# A nanobody against a carrier domain-containing protein

The target is a carrier domain-containing protein from Gammaproteobacteria.

Target sequence: MTQLNAILVANKIKEIISERLDLDIPISGINETAGLASEVGVDSIGFIELKFQCEEEFKIQIDEEEFVPEHFFSVHTLSSFIIEKSGALQQ

Starting nanobody, numbered sequentially along the chain: EVQLQASGGGLVQAGGSLRLSCAASRSVSSFFEIGWYRQAPGKQRELVASIFSDGDTLYPDSVKGRFAISRDNAENTVYLQMNSLKPEDTAVYYCNTLTRSFENFWGQGTQVTVSS

Folding the sequences together gives this model.
Amino acid sequence: MTQLNAILVANKIKEIISERLDLDIPISGINETAGLASEVGVDSIGFIELKFQCEEEFKIQIDEEEFVPEHFFSVHTLSSFIIEKSGALQQ
Amino acid sequence: EVQLQASGGGLVQAGGSLRLSCAASRSVSSFFEIGWYRQAPGKQRELVASIFSDGDTLYPDSVKGRFAISRDNAENTVYLQMNSLKPEDTAVYYCNTLTRSFENFWGQGTQVTVSS
Repeated sequence: MTQLNAILVANKIKEIISERLDLDIPISGINETAGLASEVGVDSIGFIELKFQCEEEFKIQIDEEEFVPEHFFSVHTLSSFIIEKSGALQQ
Repeated sequence: EVQLQASGGGLVQAGGSLRLSCAASRSVSSFFEIGWYRQAPGKQRELVASIFSDGDTLYPDSVKGRFAISRDNAENTVYLQMNSLKPEDTAVYYCNTLTRSFENFWGQGTQVTVSS
């Protein structure tokens, strides 16, 4: 069985941002702790798309109360949230 | 919409101090994050300081111990106190906020010039 880990989740999030949000930024240009809005350039529509892409990719549902900047501030915070969400579903 | 007004820049000798102000058109307590960024000619814009809604702060190593960000909710203003200034701190400084609705707003820049 394959376990989710922070490295794999973070890399997949960077791939989504680089390839699926219509941003002109390579994966190597995305610092894991950088602010997605202020430094990477994700706008309000991009955050909605990022949410949907993460739900599809990681087979989770992100509730309205979970779609908050505390989770979506950076690749690091988002990957941590996804891992916690996935672990809760396996209980 | 959020309007941010940065001020307080100027010319200062190395070793000196300046305090930048970022006045907001909405209560600063309602923002998730407010940050100061700077951009020198030919360089990428970089984070200088952030303050989060819970009061936590974040500084890069290049300014840690010299710069302090603070928030005054009564004045609707965020400050950047810059001490022990170096010529390398010369840049245009911007404030930026992230709202809880994922809206990102930039203020106009204020020039800081540190002479040796």

Every structure and every effect on binding described here comes from computation, and none has been measured.

## CDR1 and the target's F73

In round 1, if the binder takes on E33A, its engagement with the target is predicted to be severely impaired. In the starting design, E33 of CDR1 lies against the target's F73, and with alanine there the complex cannot be placed reliably. Glutamate has methylene groups that can rest on an aromatic ring, so alanine may simply be too short. The starting design remains the parent, meaning the best design so far.

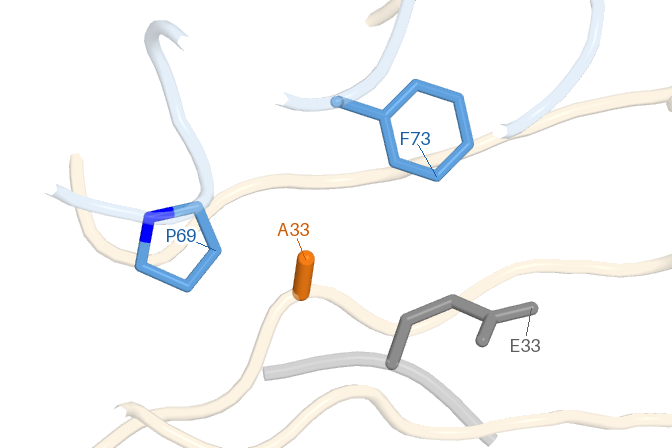
E33A near the target's P69 and F73, with the old side chain in gray, the new one in orange and target residues in blue. Throughout, dashed lines are the polar contacts of just the one model drawn; some don't hold up in repeat predictions, and the text doesn't count them.

In round 2, V28I seems to enhance predicted affinity. Neither valine nor isoleucine at this CDR1 position makes lasting contact with the target, so the interface offers no explanation. The extra methyl group might help settle the loop, though that is a guess. V28I is carried forward into the parent.

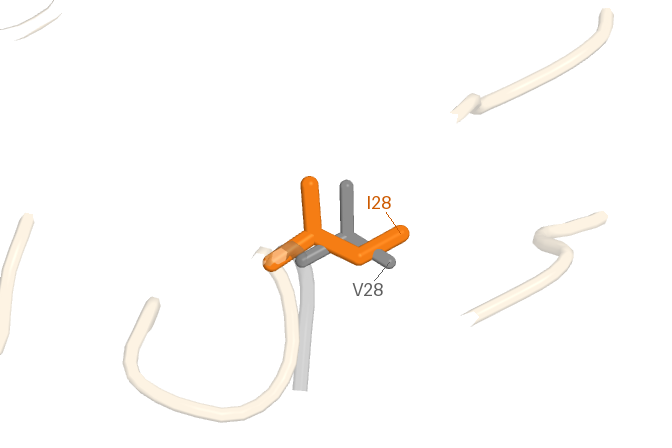
V28I, with no target residue close enough to be drawn.

## CDR3 and the target's hydrophobic patch

For round 3, consider N104R. Relative to the parent, computed affinity is sharply lowered. N104 in CDR3 nestles against the target's small A37, whereas the arginine variant has no dependable binding mode. A long, charged side chain is probably hard to accommodate where a compact amide fits. The parent keeps N104.

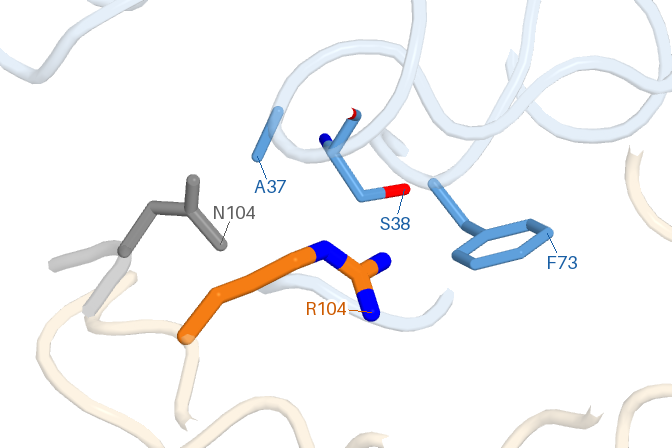
N104R beside the target's A37, S38 and F73.

If the binder takes on T99F in round 4, the prediction is that its engagement will be impaired. T99 in CDR3 only grazes the target's P69, and phenylalanine does no more than that despite its size. The ring gains no useful surface, but the contacts do not show why it costs anything. The change is dropped.

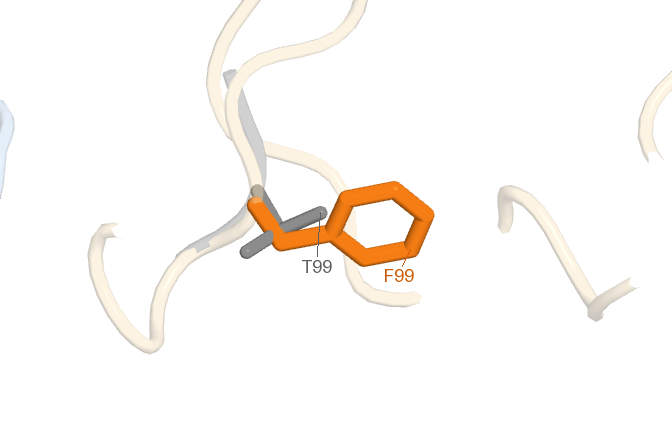
T99F, with no target residue near enough to appear.

Round 5 brings F52V+F102M, which seems to diminish modelled affinity. The binder's F52, in CDR2, rests on the target's F73, which valine hardly reaches. In CDR3, F102 sits in a hydrophobic patch formed by the target's F47, F67, V68, P69 and F72, while its backbone forms a hydrogen bond with the target's S44. Methionine covers the same patch, but the hydrogen bond is gone.

The neighbors rearrange too. The binder's E33 leaves F73 and hydrogen bonds to the target's S38, while the binder's Y37 loses its own bond to S38 and its contact with the target's E39. The binder's L47 and L58 now meet S38 and E39 respectively. These new contacts apparently fail to compensate. The loss cannot be assigned to either change, and neither is kept.

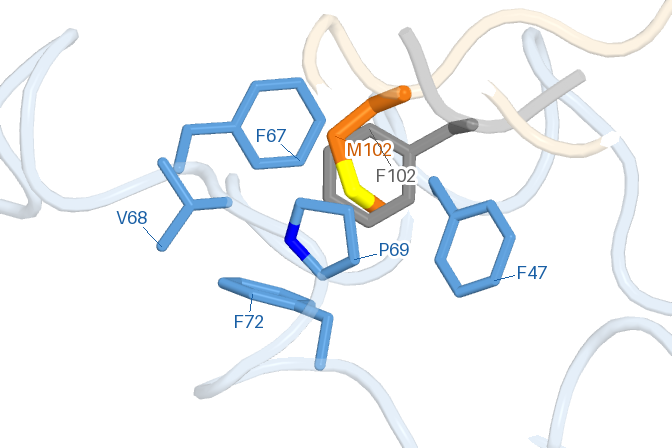
F102M among the target's F47, F67, V68, P69 and F72.

For round 6, consider F32I+F102L. Predicted affinity falls far below the parent's. F32 in CDR1 lies across the target's P69, E70 and F73, while F102 occupies the hydrophobic patch. With both rings replaced, no trustworthy pose emerges. The replacements are still hydrophobic, which suggests that shape and size matter as well, though the pair does not reveal at which position. Both changes are discarded.

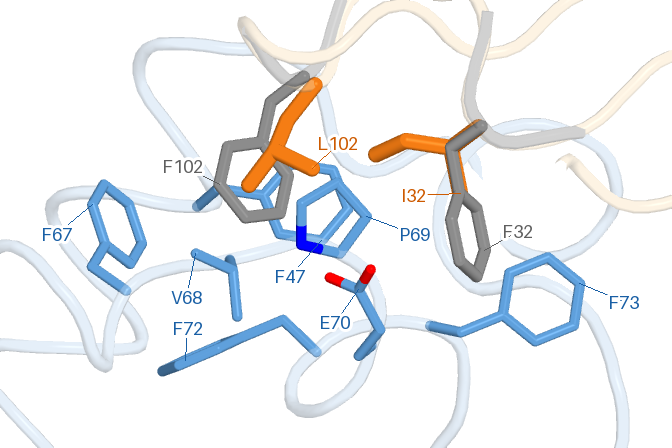
F32I+F102L laid onto the parent's pose, with the target's F47, F67, V68, P69, E70, F72 and F73.

If the binder takes on F102I alone in round 7, its engagement is expected to be badly impaired. The binder adopts a different pose, in which I102 meets the target's I48, K51 and F67. Of phenylalanine's partners only F67 remains, and the backbone bond to S44 is lost. A short, branched side chain probably cannot span the patch as a flat ring does. F102 stays.

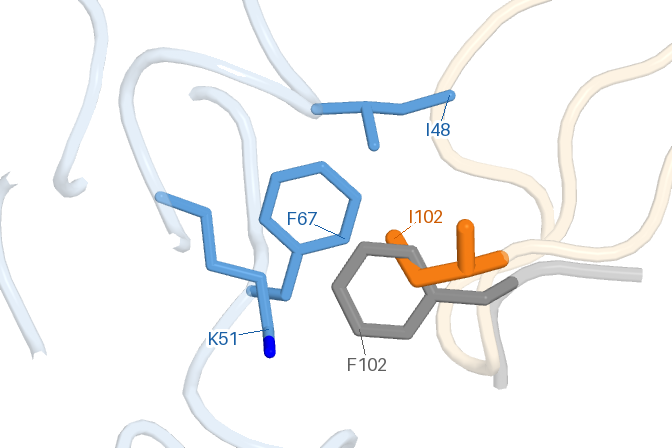
F102I with the target's I48, K51 and F67, showing the old binder laid onto the new pose.

In round 8, T99N seems to diminish computed affinity greatly. Asparagine skims the target's P69 just as threonine does, so the differences lie elsewhere in CDR3. The binder's L98 gains contact with P69, but R100 loses its salt bridge to the target's E70 and F102 loses its backbone bond to S44. Since phenylalanine also does worse here, threonine may be supporting the shape of the loop. The parent retains it.

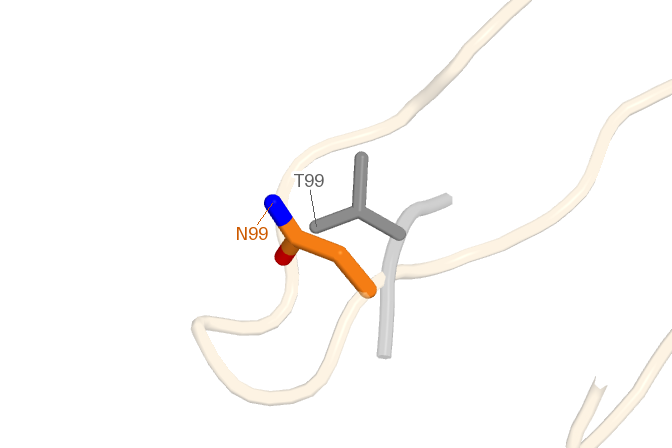
T99N, with no target residue within drawing distance.

## CDR2, CDR1 and the edges of the interface

For round 9, consider L58A. Relative to the parent, predicted affinity is raised. This CDR2 position has no persistent contact with the target as either leucine or alanine, so the contacts leave the gain unexplained. A smaller side chain may be easier to accommodate beside the interface. L58A joins V28I in the parent.

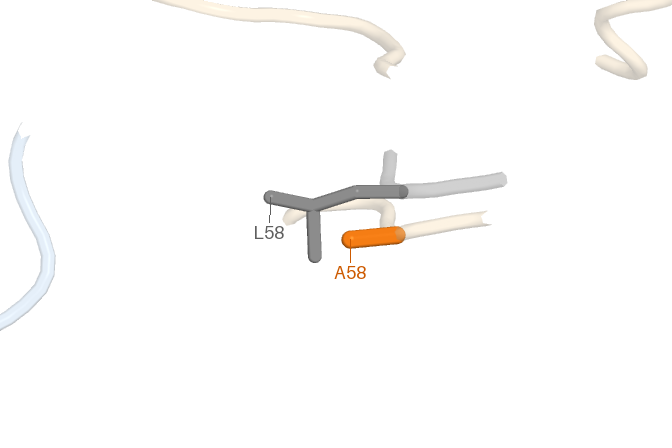
L58A, with no target residue close enough to be shown.

If the binder takes on F32Y in round 10, its predicted engagement is essentially preserved. Tyrosine covers the target's P69, E70 and F73 just as phenylalanine does. The ring is retained, and the added hydroxyl makes no new hydrogen bond to the target. With no clear gain, the parent is unchanged.

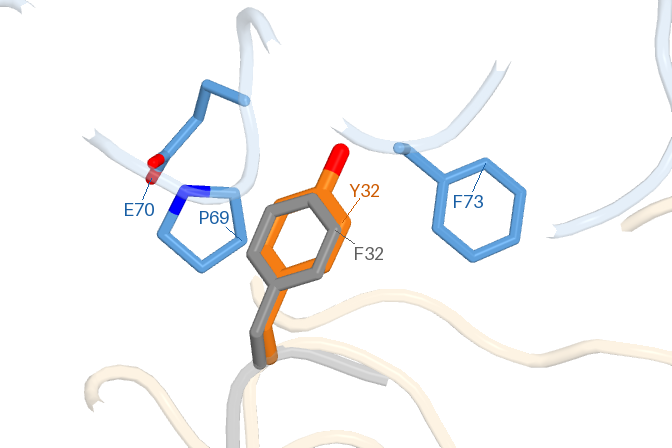
F32Y against the target's P69, E70 and F73.

Round 11 tries F32Y+I34V, which seems to enhance modelled affinity. Y32 again keeps phenylalanine's contacts with the target's P69, E70 and F73, and position 34 in CDR1 has no steady partner on the target before or after. Because F32Y alone is neutral, the gain points to I34V, either by itself or in concert with the tyrosine. Position 34 typically faces the core of a nanobody, so trimming it might adjust how CDR1 sits. Both changes enter the parent.

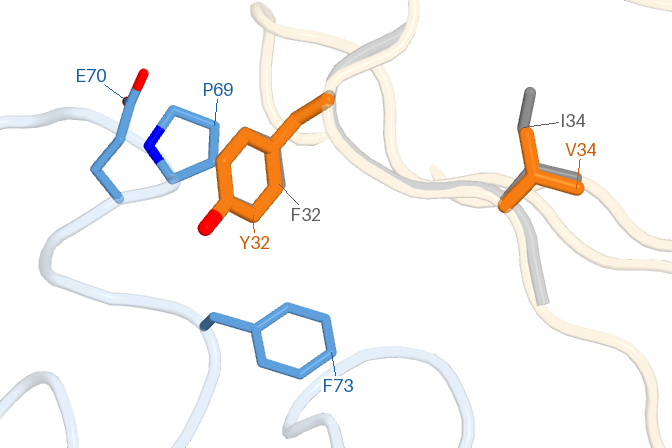
F32Y+I34V, with the target's P69, E70 and F73.

For round 12, consider A58K+N104S. Expected affinity is lower than the parent's. Lysine reaches just far enough to brush the target's T33, where alanine has no regular contact. Serine exchanges asparagine's close fit against the target's A37 for glancing contact with A37 and S38. Either the renewed bulk at 58 or the looser fit at 104 could be responsible, and the parent takes neither change.

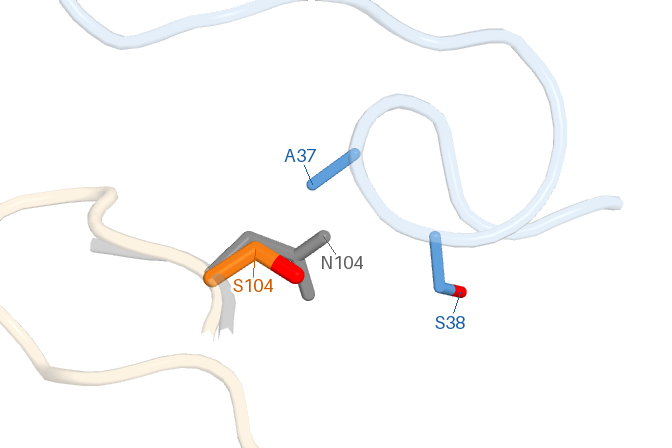
N104S next to the target's A37 and S38.

## The contacts around the target's P69, F73 and S38

If the binder takes on L98T+F102V in round 13, its engagement is predicted to be heavily impaired. In this parent, L98 of CDR3 has only light contact with the target's A37, P69 and F73, while F102 still fills the hydrophobic patch and bonds to S44. The variant yields no reliable complex. Valine is branched like the isoleucine tried at 102 and smaller still, making it the natural suspect, but L98T is not tested separately. Neither is kept.

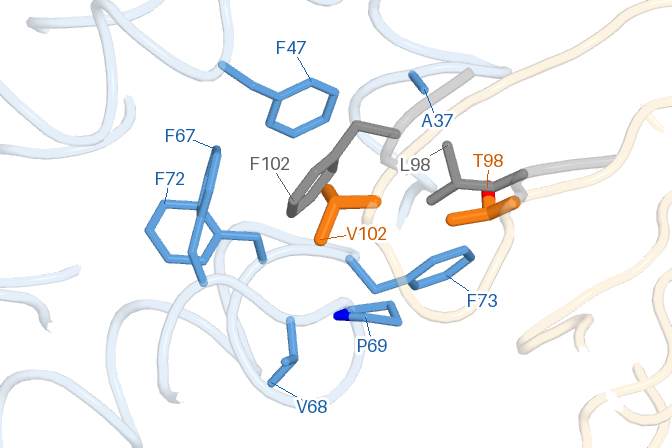
L98T+F102V, with the target's A37, F47, F67, V68, P69, F72 and F73.

In round 14, Y32A seems to diminish predicted affinity drastically. Alanine still meets the target's P69 but gives up E70 and F73. The binder's S53 gains a hydrogen bond to E70 and L98 settles onto P69, while F102 loses its backbone bond to S44. Phenylalanine and tyrosine both serve at position 32, so a broad ring is probably what this surface needs, and removing it appears to disturb CDR3 as well. Y32 stays.

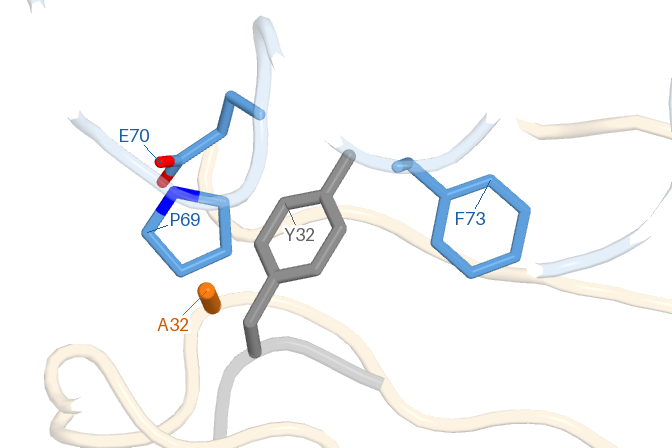
Y32A beside the target's P69, E70 and F73.

For round 15, consider F52P. Relative to the parent, computed affinity is greatly lowered. The contact between the binder's F52 and the target's F73 gives way to a complex with no well-defined pose. Proline removes the aromatic ring and also restricts the CDR2 backbone, and either effect could matter. The parent keeps F52.

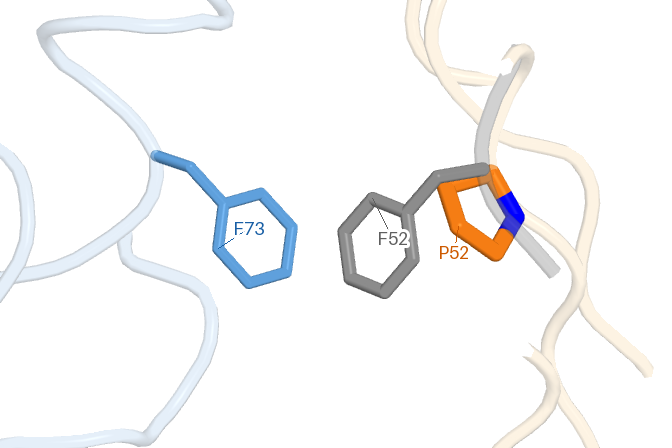
F52P near the target's F73.

If the binder takes on R100N in round 16, its modelled engagement stays about the same. Arginine forms a salt bridge with the target's E70, whereas asparagine merely brushes P69. Salt bridges exposed to water often contribute little, which may be the case here. This also suggests that losing the bridge is not enough to explain the T99N result. With nothing gained, the parent retains R100.

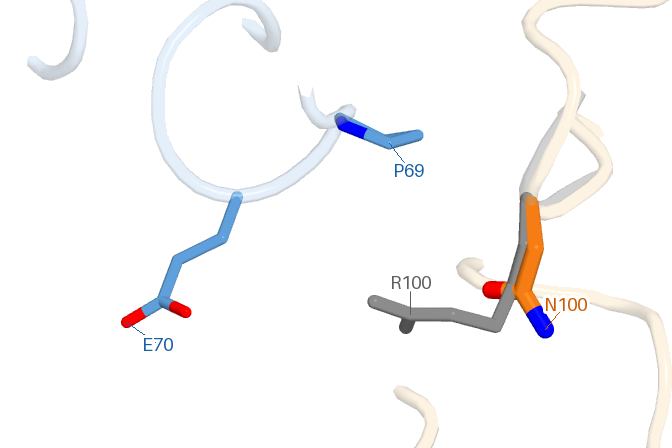
R100N with the target's P69 and E70.

In round 17, F102E seems to diminish predicted affinity severely. Phenylalanine has the hydrophobic patch and the backbone bond to the target's S44, but the glutamate variant cannot be positioned with any certainty. Burying a carboxylate among the target's F47, F67, V68, P69 and F72 would strip it of water without offering a countercharge, a plausible reason for the loss. The change is rejected.

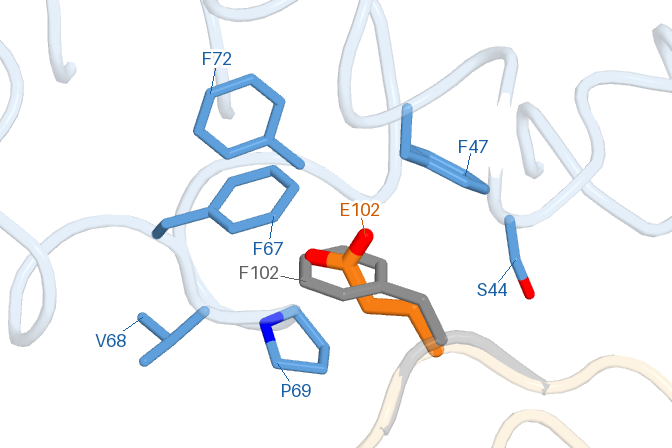
F102E laid onto the parent's pose, with the target's S44, F47, F67, V68, P69 and F72.

For round 18, consider N104A. Expected affinity drops far below the parent's. Alanine makes only fleeting contact with the target's A37 and S38, in place of asparagine's firm contact with A37. The binder's framework residue Y37 also loses both its hydrogen bond and its packing with S38, and a new bond from the binder's N96 to S38 apparently does not make up for that. Taken with the arginine and serine variants, this suggests that asparagine's size and polarity help seat this side of the interface. N104 stays.

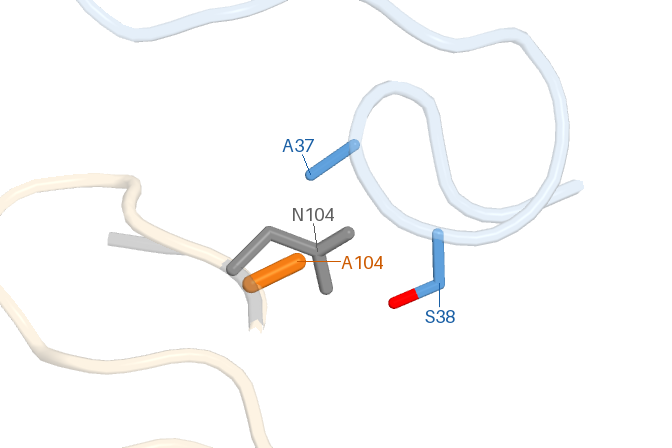
N104A beside the target's A37 and S38.

## What this target wants from a binder

The best design is the one from round 11, carrying V28I+F32Y+I34V+L58A. It is predicted to bind far better than the starting nanobody, and its interface is modelled with confidence.

Best design: EVQLQASGGGLVQAGGSLRLSCAASRSISSFYEVGWYRQAPGKQRELVASIFSDGDTAYPDSVKGRFAISRDNAENTVYLQMNSLKPEDTAVYYCNTLTRSFENFWGQGTQVTVSS

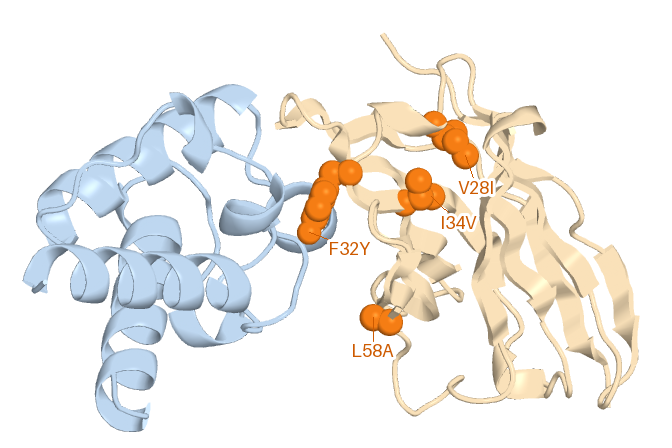
The whole final complex, with the target in pale blue, the binder in pale orange and side chains that differ from the start as orange spheres.

The predictions favor phenylalanine at binder position 102, set into the target's F47, F67, V68, P69 and F72 with its backbone bonded to S44. Every variant replacing it does worse, although only isoleucine and glutamate are tested alone. They also favor surrounding the target's F73 with an aromatic ring at 32, either phenylalanine or tyrosine, together with E33 and F52.

Along the target's helical A37, S38 and E39, the predictions favor the compact, polar N104. The binder's framework residues Y37 and W106 both rest on S38, with Y37 adding a hydrogen bond, though neither is ever varied. Threonine is preferred at 99 despite its slight contact, while the salt bridge from R100 appears dispensable.

The predicted gains come with modest aliphatic changes outside the direct contacts: isoleucine at 28, alanine at 58 and valine at 34, the last tested only alongside Y32. The changes to avoid, by these predictions, are a branched or charged side chain at 102, alanine at 32 or 33, proline at 52, phenylalanine or asparagine at 99, and anything much larger or smaller than asparagine at 104.